# Covering the Strand Face of an Acetyltransferase: A Binder, Swap by Swap

## The surface under the binder

Let's begin with the ground the binder has to cover. It is a broad patch built mostly from neighbouring strands of the target, with two helix residues and several loops at its rim. Acidic side chains line one part, basic ones another, and greasy and aromatic residues lie between and around them. The target is the [ribosomal protein bS18]-alanine N-acetyltransferase from Sneathiella, perhaps one domain of it, and the binder is a 94-residue miniprotein.

Target sequence: MTDLFTETDFFTDSSAATLASALHARCFDDPWNEEAFVSALNIPGTILQVMCVAKEPTAFALYRQILDEAEILSLGTVPELREKGIATRLLDDGIKFLRERKTQILLLEVGVQNIAAQQLYRAKGFREIGRRPNYYNHGAGGEDAIMMKLQL

Starting binder sequence: REEAKRFVREQAARNGFPPENLNVIEDEDAVLYIAVPPDDGNYRVDFRLMFEGALYLSLKAPKADLGTAIDPFSPDAPEQFAAFIAEARELAAR

Co-folded model of the target and the binder:
Amino acid sequence: MTDLFTETDFFTDSSAATLASALHARCFDDPWNEEAFVSALNIPGTILQVMCVAKEPTAFALYRQILDEAEILSLGTVPELREKGIATRLLDDGIKFLRERKTQILLLEVGVQNIAAQQLYRAKGFREIGRRPNYYNHGAGGEDAIMMKLQL
Amino acid sequence: REEAKRFVREQAARNGFPPENLNVIEDEDAVLYIAVPPDDGNYRVDFRLMFEGALYLSLKAPKADLGTAIDPFSPDAPEQFAAFIAEARELAAR
């Protein structure tokens, strides 16, 4: 059994904030809480994508669209389904949705040490446009981010 | 366009992000200013000036999100910019 049925849904209001926070907590050690997702989903242009595998929510992406641009604010896959092509399917579905909404540019940031994510994004046609220095603790101990852009 | 860039630099400086605390990334679509707090800041503030005239301000922080669009040519733009920075700092400190 190497393939599973995947389904993707998109939400543009805070009705999905509880689901988003639960998924974020499964994907990250220091997650956003539900109130943060409520706040984010109330900002105009915010789109939550949730992907289910075999009816179980397993991956998400959070976008913000402003005019003809969008940014990936967060993207995660639950640990037990990583490296199984779920992030690729999530991103393919997200890109298709954004194209249908007339998005022309998709932006993201990825840590310089996250080679796997960088490779995924480059395979999708993202290219580096700059770097975000990590100055939030006097420039020490942090990780720079690579800023990447995809022409849709 | 140069007028809007001047607005962003001037308002950033007035609100605690002098030019040395702005990292600038410019391409064919926009100018992005990444504002780095000069002190104990675990956040960044982005000012994205899209060349069709929109200015978007956003908070980049581990557990907080905030964003707003500003018309840099509006008489209210300086107050909107300052109000955004104040709210962003408050959220980032929580």

Every structure and every effect on binding described here is computed by a prediction model; none of it has been measured in a laboratory.

On the target, the acids to remember are D68, E69, E71 and E109, and the bases are R127, R132 and K149. M147 and I129 offer greasy surface, W32 sits in a loop at one edge, and P133 to H138 form a loop at another. On the starting binder, D27, E28 and D29 face K149, D46 pairs with R132, R48 pairs with E69, and K60 pairs with E71. We now change the binder, always building on the best design so far.

## M147, the W32 corner and the loop after R132

The first candidate is L32T + D65P. The binder's L32, on its second strand, rests against the target's M147. D65, in a loop, lies against W32 and A40 and forms a salt bridge with the target's R64.

Predicted affinity for the L32T + D65P variant goes up, so both swaps are carried forward. T32 now only grazes M147, while P65 keeps W32 and A40 but gives up the salt bridge. Elsewhere, the binder's K60 gains a salt bridge with E109 and Y56 a hydrogen bond with R64. Those new polar contacts may help, but we can't divide the credit between the two swaps.

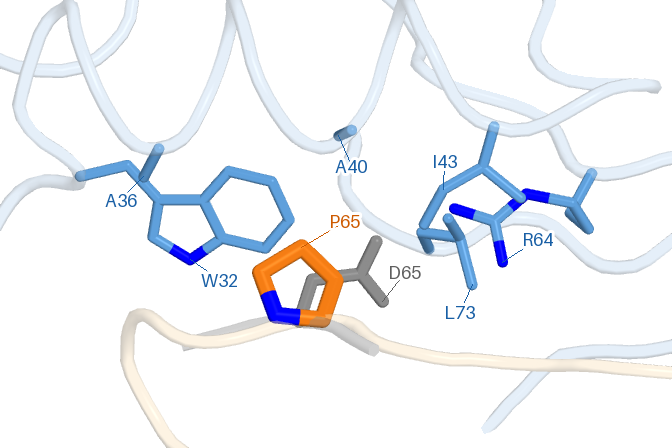
Close-up of D65P, with the old side chain in gray, the new one in orange and the target's W32, A36, A40, I43, R64 and L73 in blue. Each close-up shows one of several predicted models, with close polar atoms joined by dashes; a bond that most other predictions lack is treated as absent in the text.

Next comes R44Q + E52Q. R44 sits on the binder's third strand, where its side chain hydrogen-bonds to the backbone of the target's N134. E52, in the loop after that strand, has no lasting contact.

Once R44Q + E52Q is introduced, the binder becomes a tighter binder in the prediction, and this pair joins the best design so far. Q44 hydrogen-bonds to the side chain of R132 and to the backbone of P133 and N134. Q52 hydrogen-bonds to D68. A plausible reason is that a neutral amide suits the neighbourhood of acidic D68 better than a glutamate does, though the two swaps arrive together.

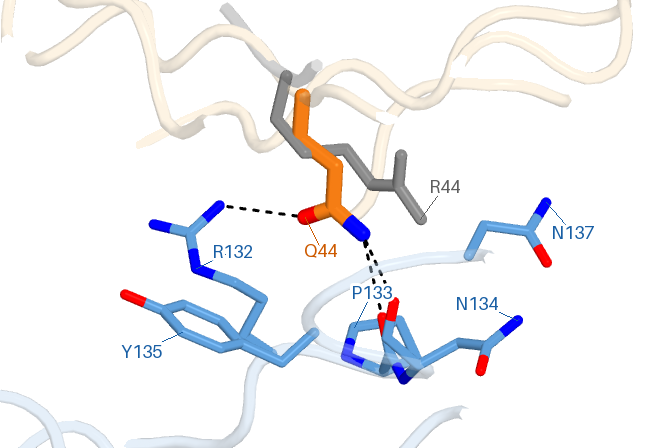
Close-up of R44Q beside the target's R132, P133, N134, Y135 and N137.

Now D40E + P62A. The binder's D40 is a loop residue that touches nothing on the target. P62, in another loop, lies against Y136, and its backbone hydrogen-bonds to W32.

Introducing D40E + P62A will leave predicted binding to the target intact, and the best design so far stays as it was. E40 still touches nothing. A62 loses Y136 but keeps the hydrogen bond to W32, probably because that bond comes from the backbone, which both residues have. The binder's A61 now leans on Y135.

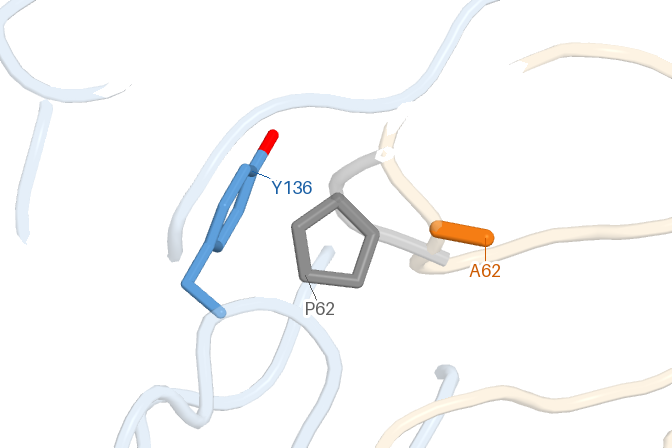
Close-up of P62A, with the target's Y136.

## From R132 across to L107, and the K149 end

This candidate is I34M + R48K. I34, on the binder's second strand, lies against the target's R132. R48, on the third strand, forms a salt bridge with E69 and stretches along L107.

Against the target, I34M + R48K makes for a much worse binder, according to the prediction. The best design so far is kept. M34 reaches both R132 and M147, so it loses nothing itself. K48 holds the salt bridge with E69 but drops L107. Further off, E28 loses its salt bridge with K149 and D29 its contact with I105. Lysine's positive charge evidently isn't enough to preserve all of arginine's contacts, but the pair doesn't tell us which swap does the damage.

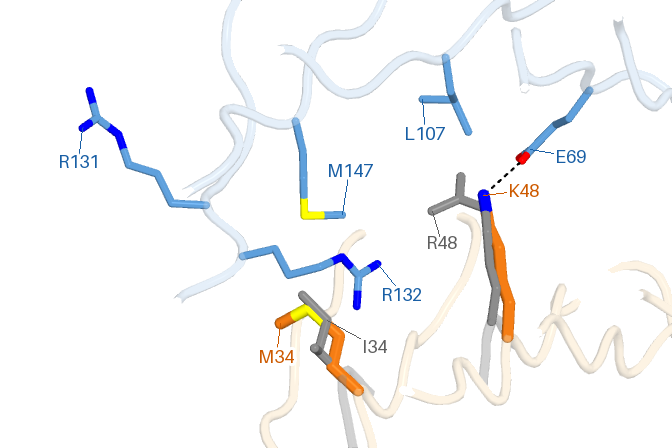
Close-up of I34M + R48K, with the target's E69, L107, R131, R132 and M147.

A single swap follows, T68I. The binder's T68 is on its fifth strand and has no lasting contact with the target.

Entry for T68I; relative to the best design so far, predicted binding persists unchanged, and the swap is not carried forward. I68 makes no contact either. With nothing from the target close by, a greasier side chain has little to act on.

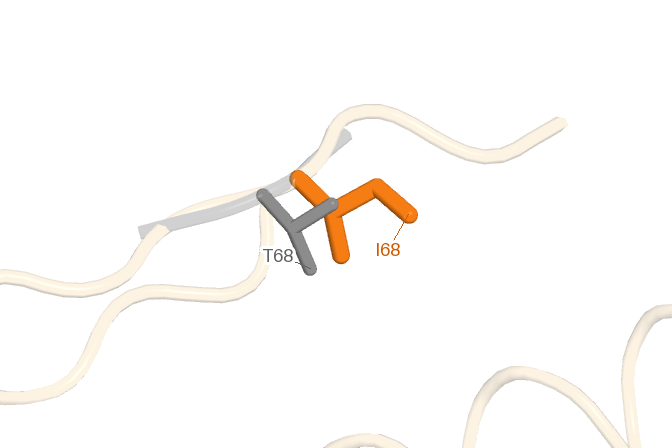
Close-up of T68I, where no target residue is close enough to be drawn.

Then E28D + D40S. E28, in the loop after the binder's first strand, makes a salt bridge with the target's K149. D40 is the same contact-free loop residue as before.

If we introduce E28D + D40S, what we will see is steady predicted binding, so the best design so far stands. D28 loses the salt bridge, and S40 touches nothing. Aspartate is one carbon shorter than glutamate, which may be why it no longer reaches K149. The predicted affinity doesn't seem to depend on that one bridge.

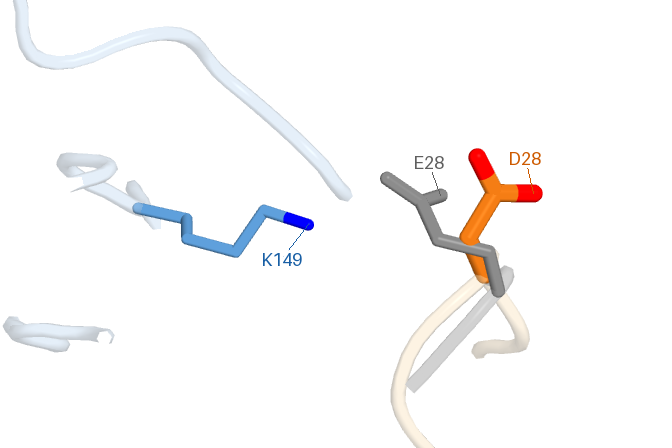
Close-up of E28D beside the target's K149.

## P133, then the acids D68 and E69

Here the candidate is N23W + G53I. N23, on the binder's first strand, rests on the target's P133. G53, in the loop after the third strand, makes only a light touch on L67.

Predicted affinity for the N23W + G53I variant goes down, by a large margin, and neither swap is kept. The model can't settle on a reliable placement for this binder, so there are no new contacts to interpret. Both swaps replace a small residue with a bulkier one, and crowding is a possible cause, but which position matters stays open.

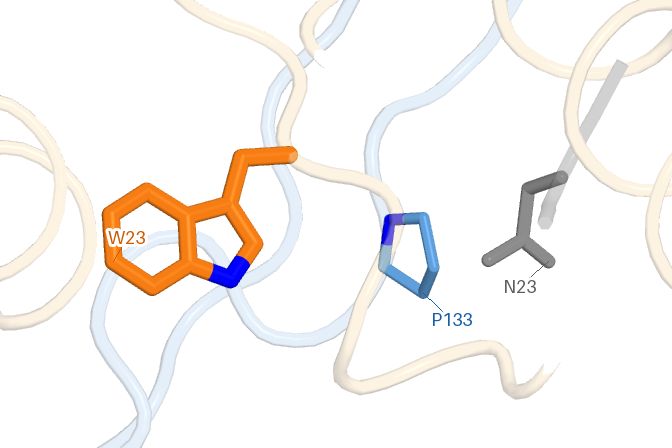
N23W laid onto the earlier design's pose, next to the target's P133.

On to M50R, alone. M50 sits on the binder's third strand, against the target's I66 and E69.

Once M50R is introduced, the binder becomes a tighter binder, again by prediction, and R50 enters the best design so far. It forms salt bridges with both D68 and E69 and gives up I66. The likely reason is charge: a positive side chain now faces two acids, where methionine offered none. N23 loses P133 and Y56 loses its hydrogen bond with R64, yet the predicted balance is favourable. Because this swap comes alone, the gain belongs to it.

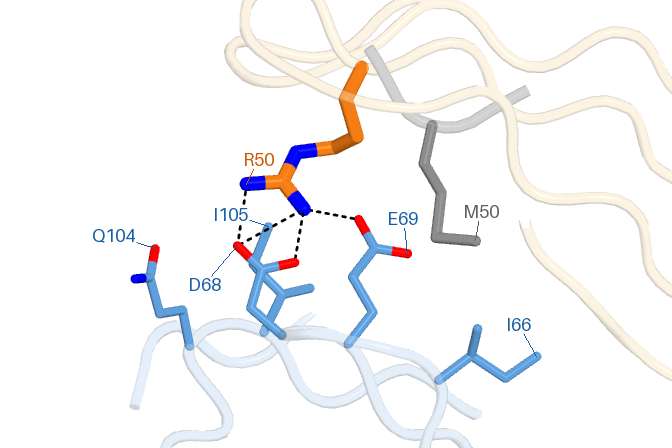
Close-up of M50R among the target's I66, D68, E69, Q104 and I105.

With R50 in place, we look at I34V + A54I. I34 now lies against both R132 and M147. A54, in the loop before the binder's fourth strand, just brushes L67.

Introducing I34V + A54I will leave predicted binding to the target intact, and the best design so far doesn't change. V34 keeps R132 but lets go of M147, as might be expected of a smaller side chain. I54 is larger than alanine, but still only brushes L67.

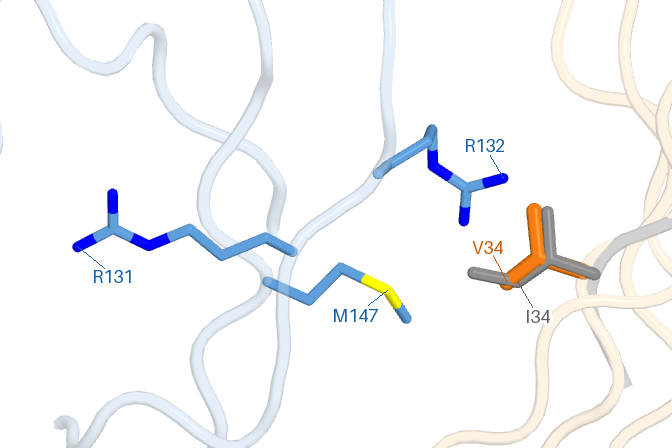
Close-up of I34V, with the target's R131, R132 and M147.

## Back to the W32 corner and the P133 loop

The next swap is K63E, which reverses a charge. K63, in a binder loop, forms a salt bridge with the target's D30, hydrogen-bonds to the backbone of P31 and lies against W32.

Against the target, K63E makes for an unchanged binder in the prediction, so K63 stays in the best design so far. E63 keeps W32 and adds A36, but the salt bridge and the hydrogen bond are gone. Nearby, P65 trades W32 for I43. The contacts alone don't explain why losing the bridge costs so little.

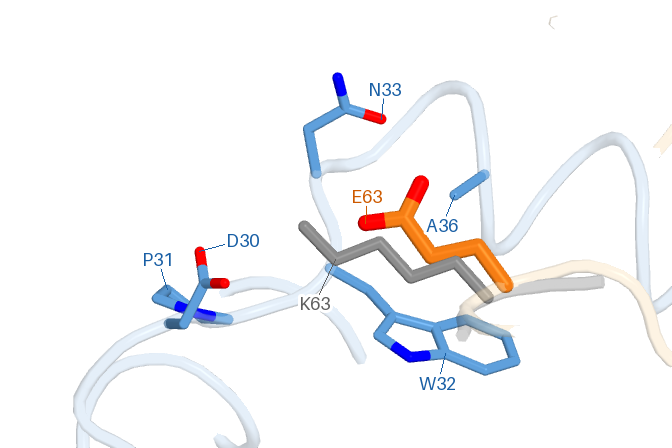
Close-up of K63E, with the target's D30, P31, W32, N33 and A36.

Q44R puts the starting residue back on the binder's third strand. Q44 hydrogen-bonds to the side chain of R132 and to the backbone of P133.

Entry for Q44R; relative to the best design so far, predicted binding persists unchanged, and Q44 is retained. R44 drops R132 and P133 and leans on Y135 instead. Two positive side chains would be expected to avoid each other, which fits the lost contact with R132. Whatever glutamine gains there, the prediction finds arginine's arrangement about as good.

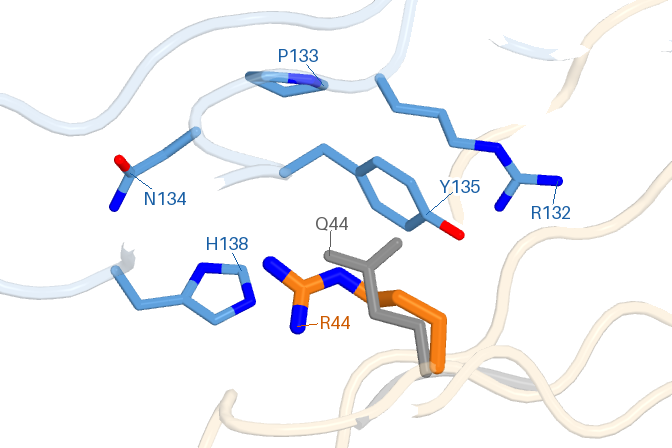
Close-up of Q44R, with the target's R132, P133, N134, Y135 and H138.

P65D also restores a starting residue. P65 lies in a binder loop against the target's W32, A40 and L73.

If we introduce P65D, what we will see is steady binding, as far as the model can tell, and P65 remains. D65 regains the salt bridge with R64 and keeps L73, but loses W32 and A40. The likely reading is a trade, one charged contact for some greasy ones, with no clear winner.

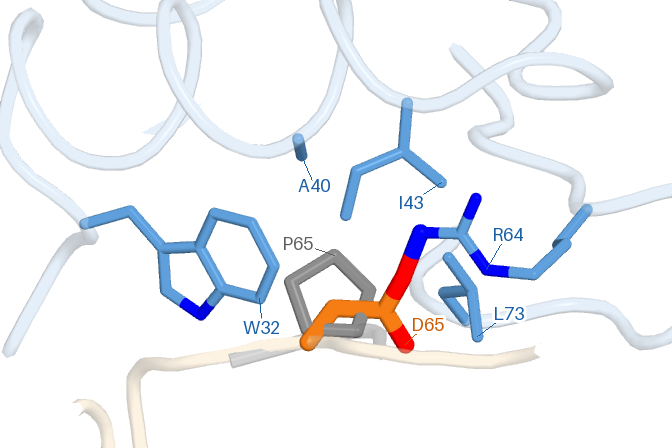
Close-up of P65D, with the target's W32, A40, I43, R64 and L73.

## The central strands, from G130 to E109

Now I25V + R48T. I25, on the binder's first strand, covers the target's G130 and M147. R48 bridges to E69 and lies along L107.

Predicted affinity for the I25V + R48T variant goes down, plainly, and the best design so far is unchanged. V25 keeps M147 but loses G130, and T48 touches nothing. E28 again loses K149, and D29 again loses I105. Threonine is short and uncharged, so it can't replace arginine's salt bridge; still, V25 may share the blame.

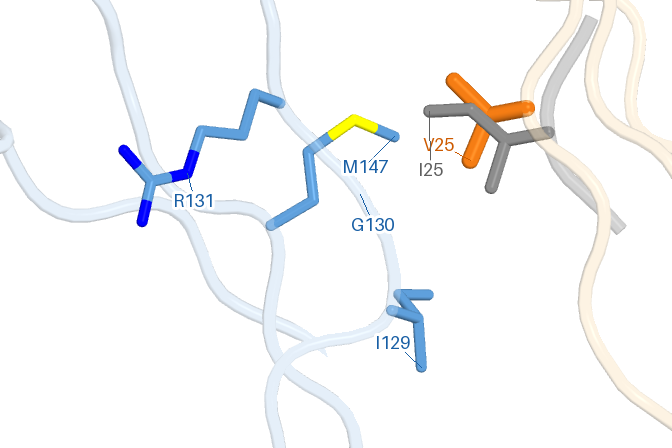
Close-up of I25V, with the target's I129, G130, R131 and M147.

D46E + R48A works on the same strand. D46 forms a salt bridge with the target's R132 while sitting near the like-charged E109. R48 has the same two partners, E69 and L107.

Once D46E + R48A is introduced, the binder becomes a far weaker binder, by prediction, and both swaps are dropped. E46 keeps its salt bridge and its acidic neighbour. A48 reaches nothing, and the E28 and D29 contacts with K149 and I105 disappear once more. Alanine has neither the length nor the charge to stand in for arginine, which makes position 48 the likelier source of the loss, though not a proven one.

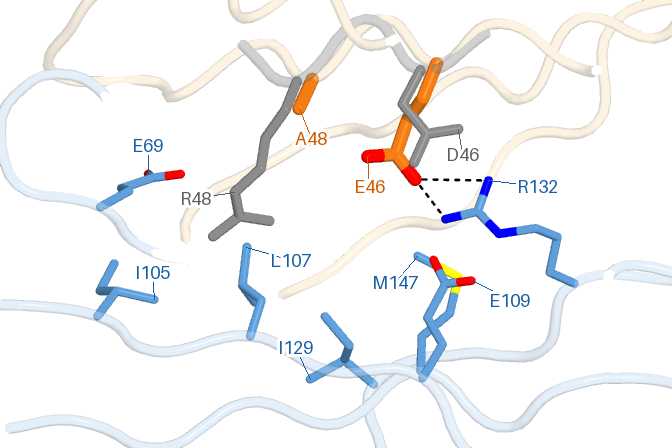
Close-up of D46E + R48A, with the target's E69, I105, L107, E109, I129, R132 and M147.

I34V now appears by itself. I34 lies against the target's R132 and M147.

Introducing I34V will leave predicted binding to the target intact, and I34 stays. V34 holds R132 and loses M147, while I25 picks up I129. Valine is smaller but still greasy, and that seems to be enough here.

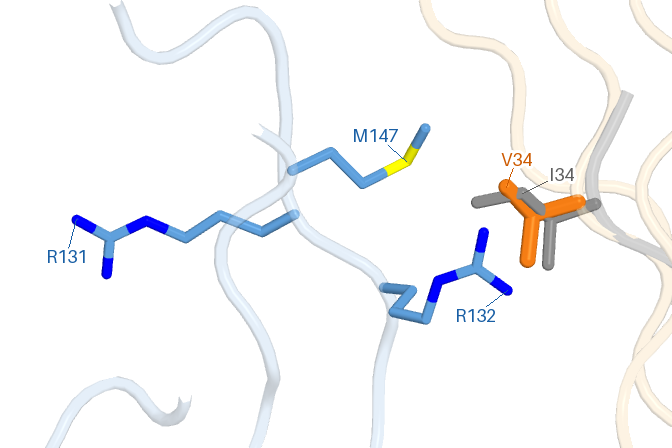
Close-up of I34V on its own, with the target's R131, R132 and M147.

K60R exchanges one positive residue for another on the binder's fourth strand. K60 forms salt bridges with E71 and E109, and lies against R132 and Y135.

Against the target, K60R makes for an unchanged binder, the model predicts, and K60 is kept. R60 holds both salt bridges and both neighbours, and its backbone adds a hydrogen bond to Y135. The shared positive charge probably explains the even result.

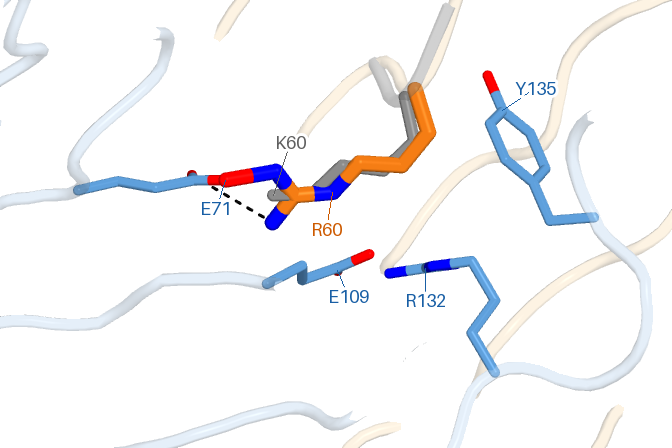
Close-up of K60R, with the target's E71, E109, R132 and Y135.

Then I25L + N42L. I25 covers G130 and M147, and N42, a binder loop residue, lightly touches N137 and H138.

Entry for I25L + N42L; relative to the best design so far, predicted binding persists unchanged, and neither swap is adopted. L25 covers the same two residues, as a greasy side chain of equal size plausibly can. L42 loses its light touches, at no visible cost.

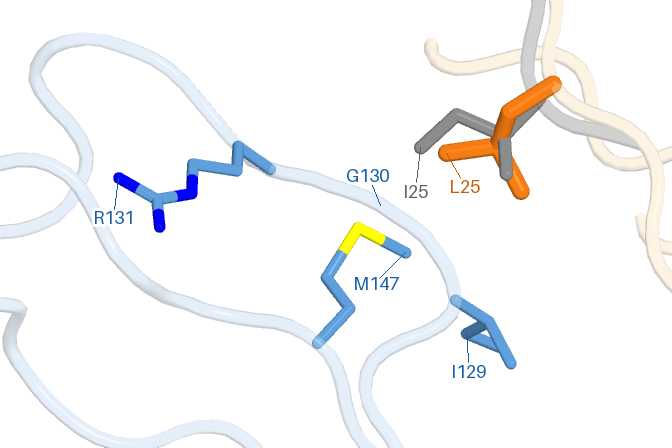
Close-up of I25L, with the target's I129, G130, R131 and M147.

## The whole interface

The best design overall carries L32T + D65P + R44Q + E52Q + M50R, and its predicted affinity is far better than that of the start.

Final binder sequence: REEAKRFVREQAARNGFPPENLNVIEDEDAVTYIAVPPDDGNYQVDFRLRFQGALYLSLKAPKAPLGTAIDPFSPDAPEQFAAFIAEARELAAR

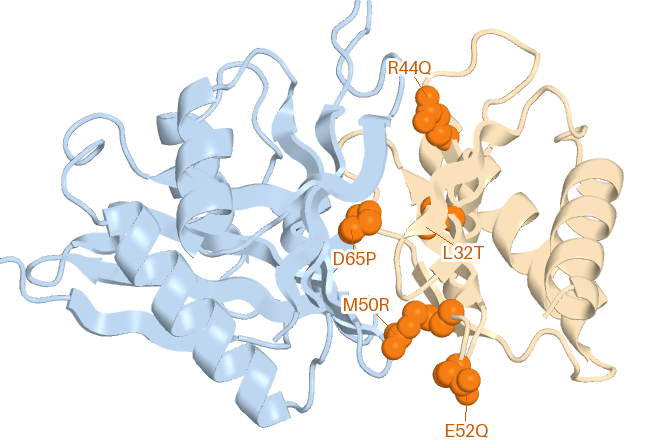
The whole final complex, with the target in pale blue, the binder in pale orange and the side chains that differ from the start as orange spheres.

## What this target wants from a binder

The predictions favor positive charge over the target's acids. R50, facing D68 and E69, is the clearest lesson, because M50R was tested alone. At position 60, lysine and arginine serve equally well against E71 and E109. Position 48 favors arginine, which reaches E69 and L107 together: lysine, threonine and alanine all appear in losing pairs, although never alone.

Over the basic part of the target, the binder's acids D27, E28 and D29 gather around K149, and D46 pairs with R132. Shortening E28 is tolerated in the one pair that tries it. Beside D68, the predictions are consistent with a neutral Q52 in place of glutamate, but that swap came with R44Q.

Near M147, positions 25 and 34 favor greasy side chains. Valine suffices at 34, and leucine at 25 is tolerated in its pair; valine at 25 is unresolved. Position 32 can be threonine, in a pair that gained.

The rim is more forgiving. Position 44 accepts glutamine or arginine, 65 accepts proline or aspartate, and 63 accepts lysine or glutamate. Since restoring R44 or D65 alone costs nothing visible in the later design, the earlier gains can't be pinned on Q44 or P65.

What to avoid, on these predictions, is giving up R48, or combining bulky residues at 23 and 53. Swaps at positions that don't touch the target, such as 68, offer little to gain.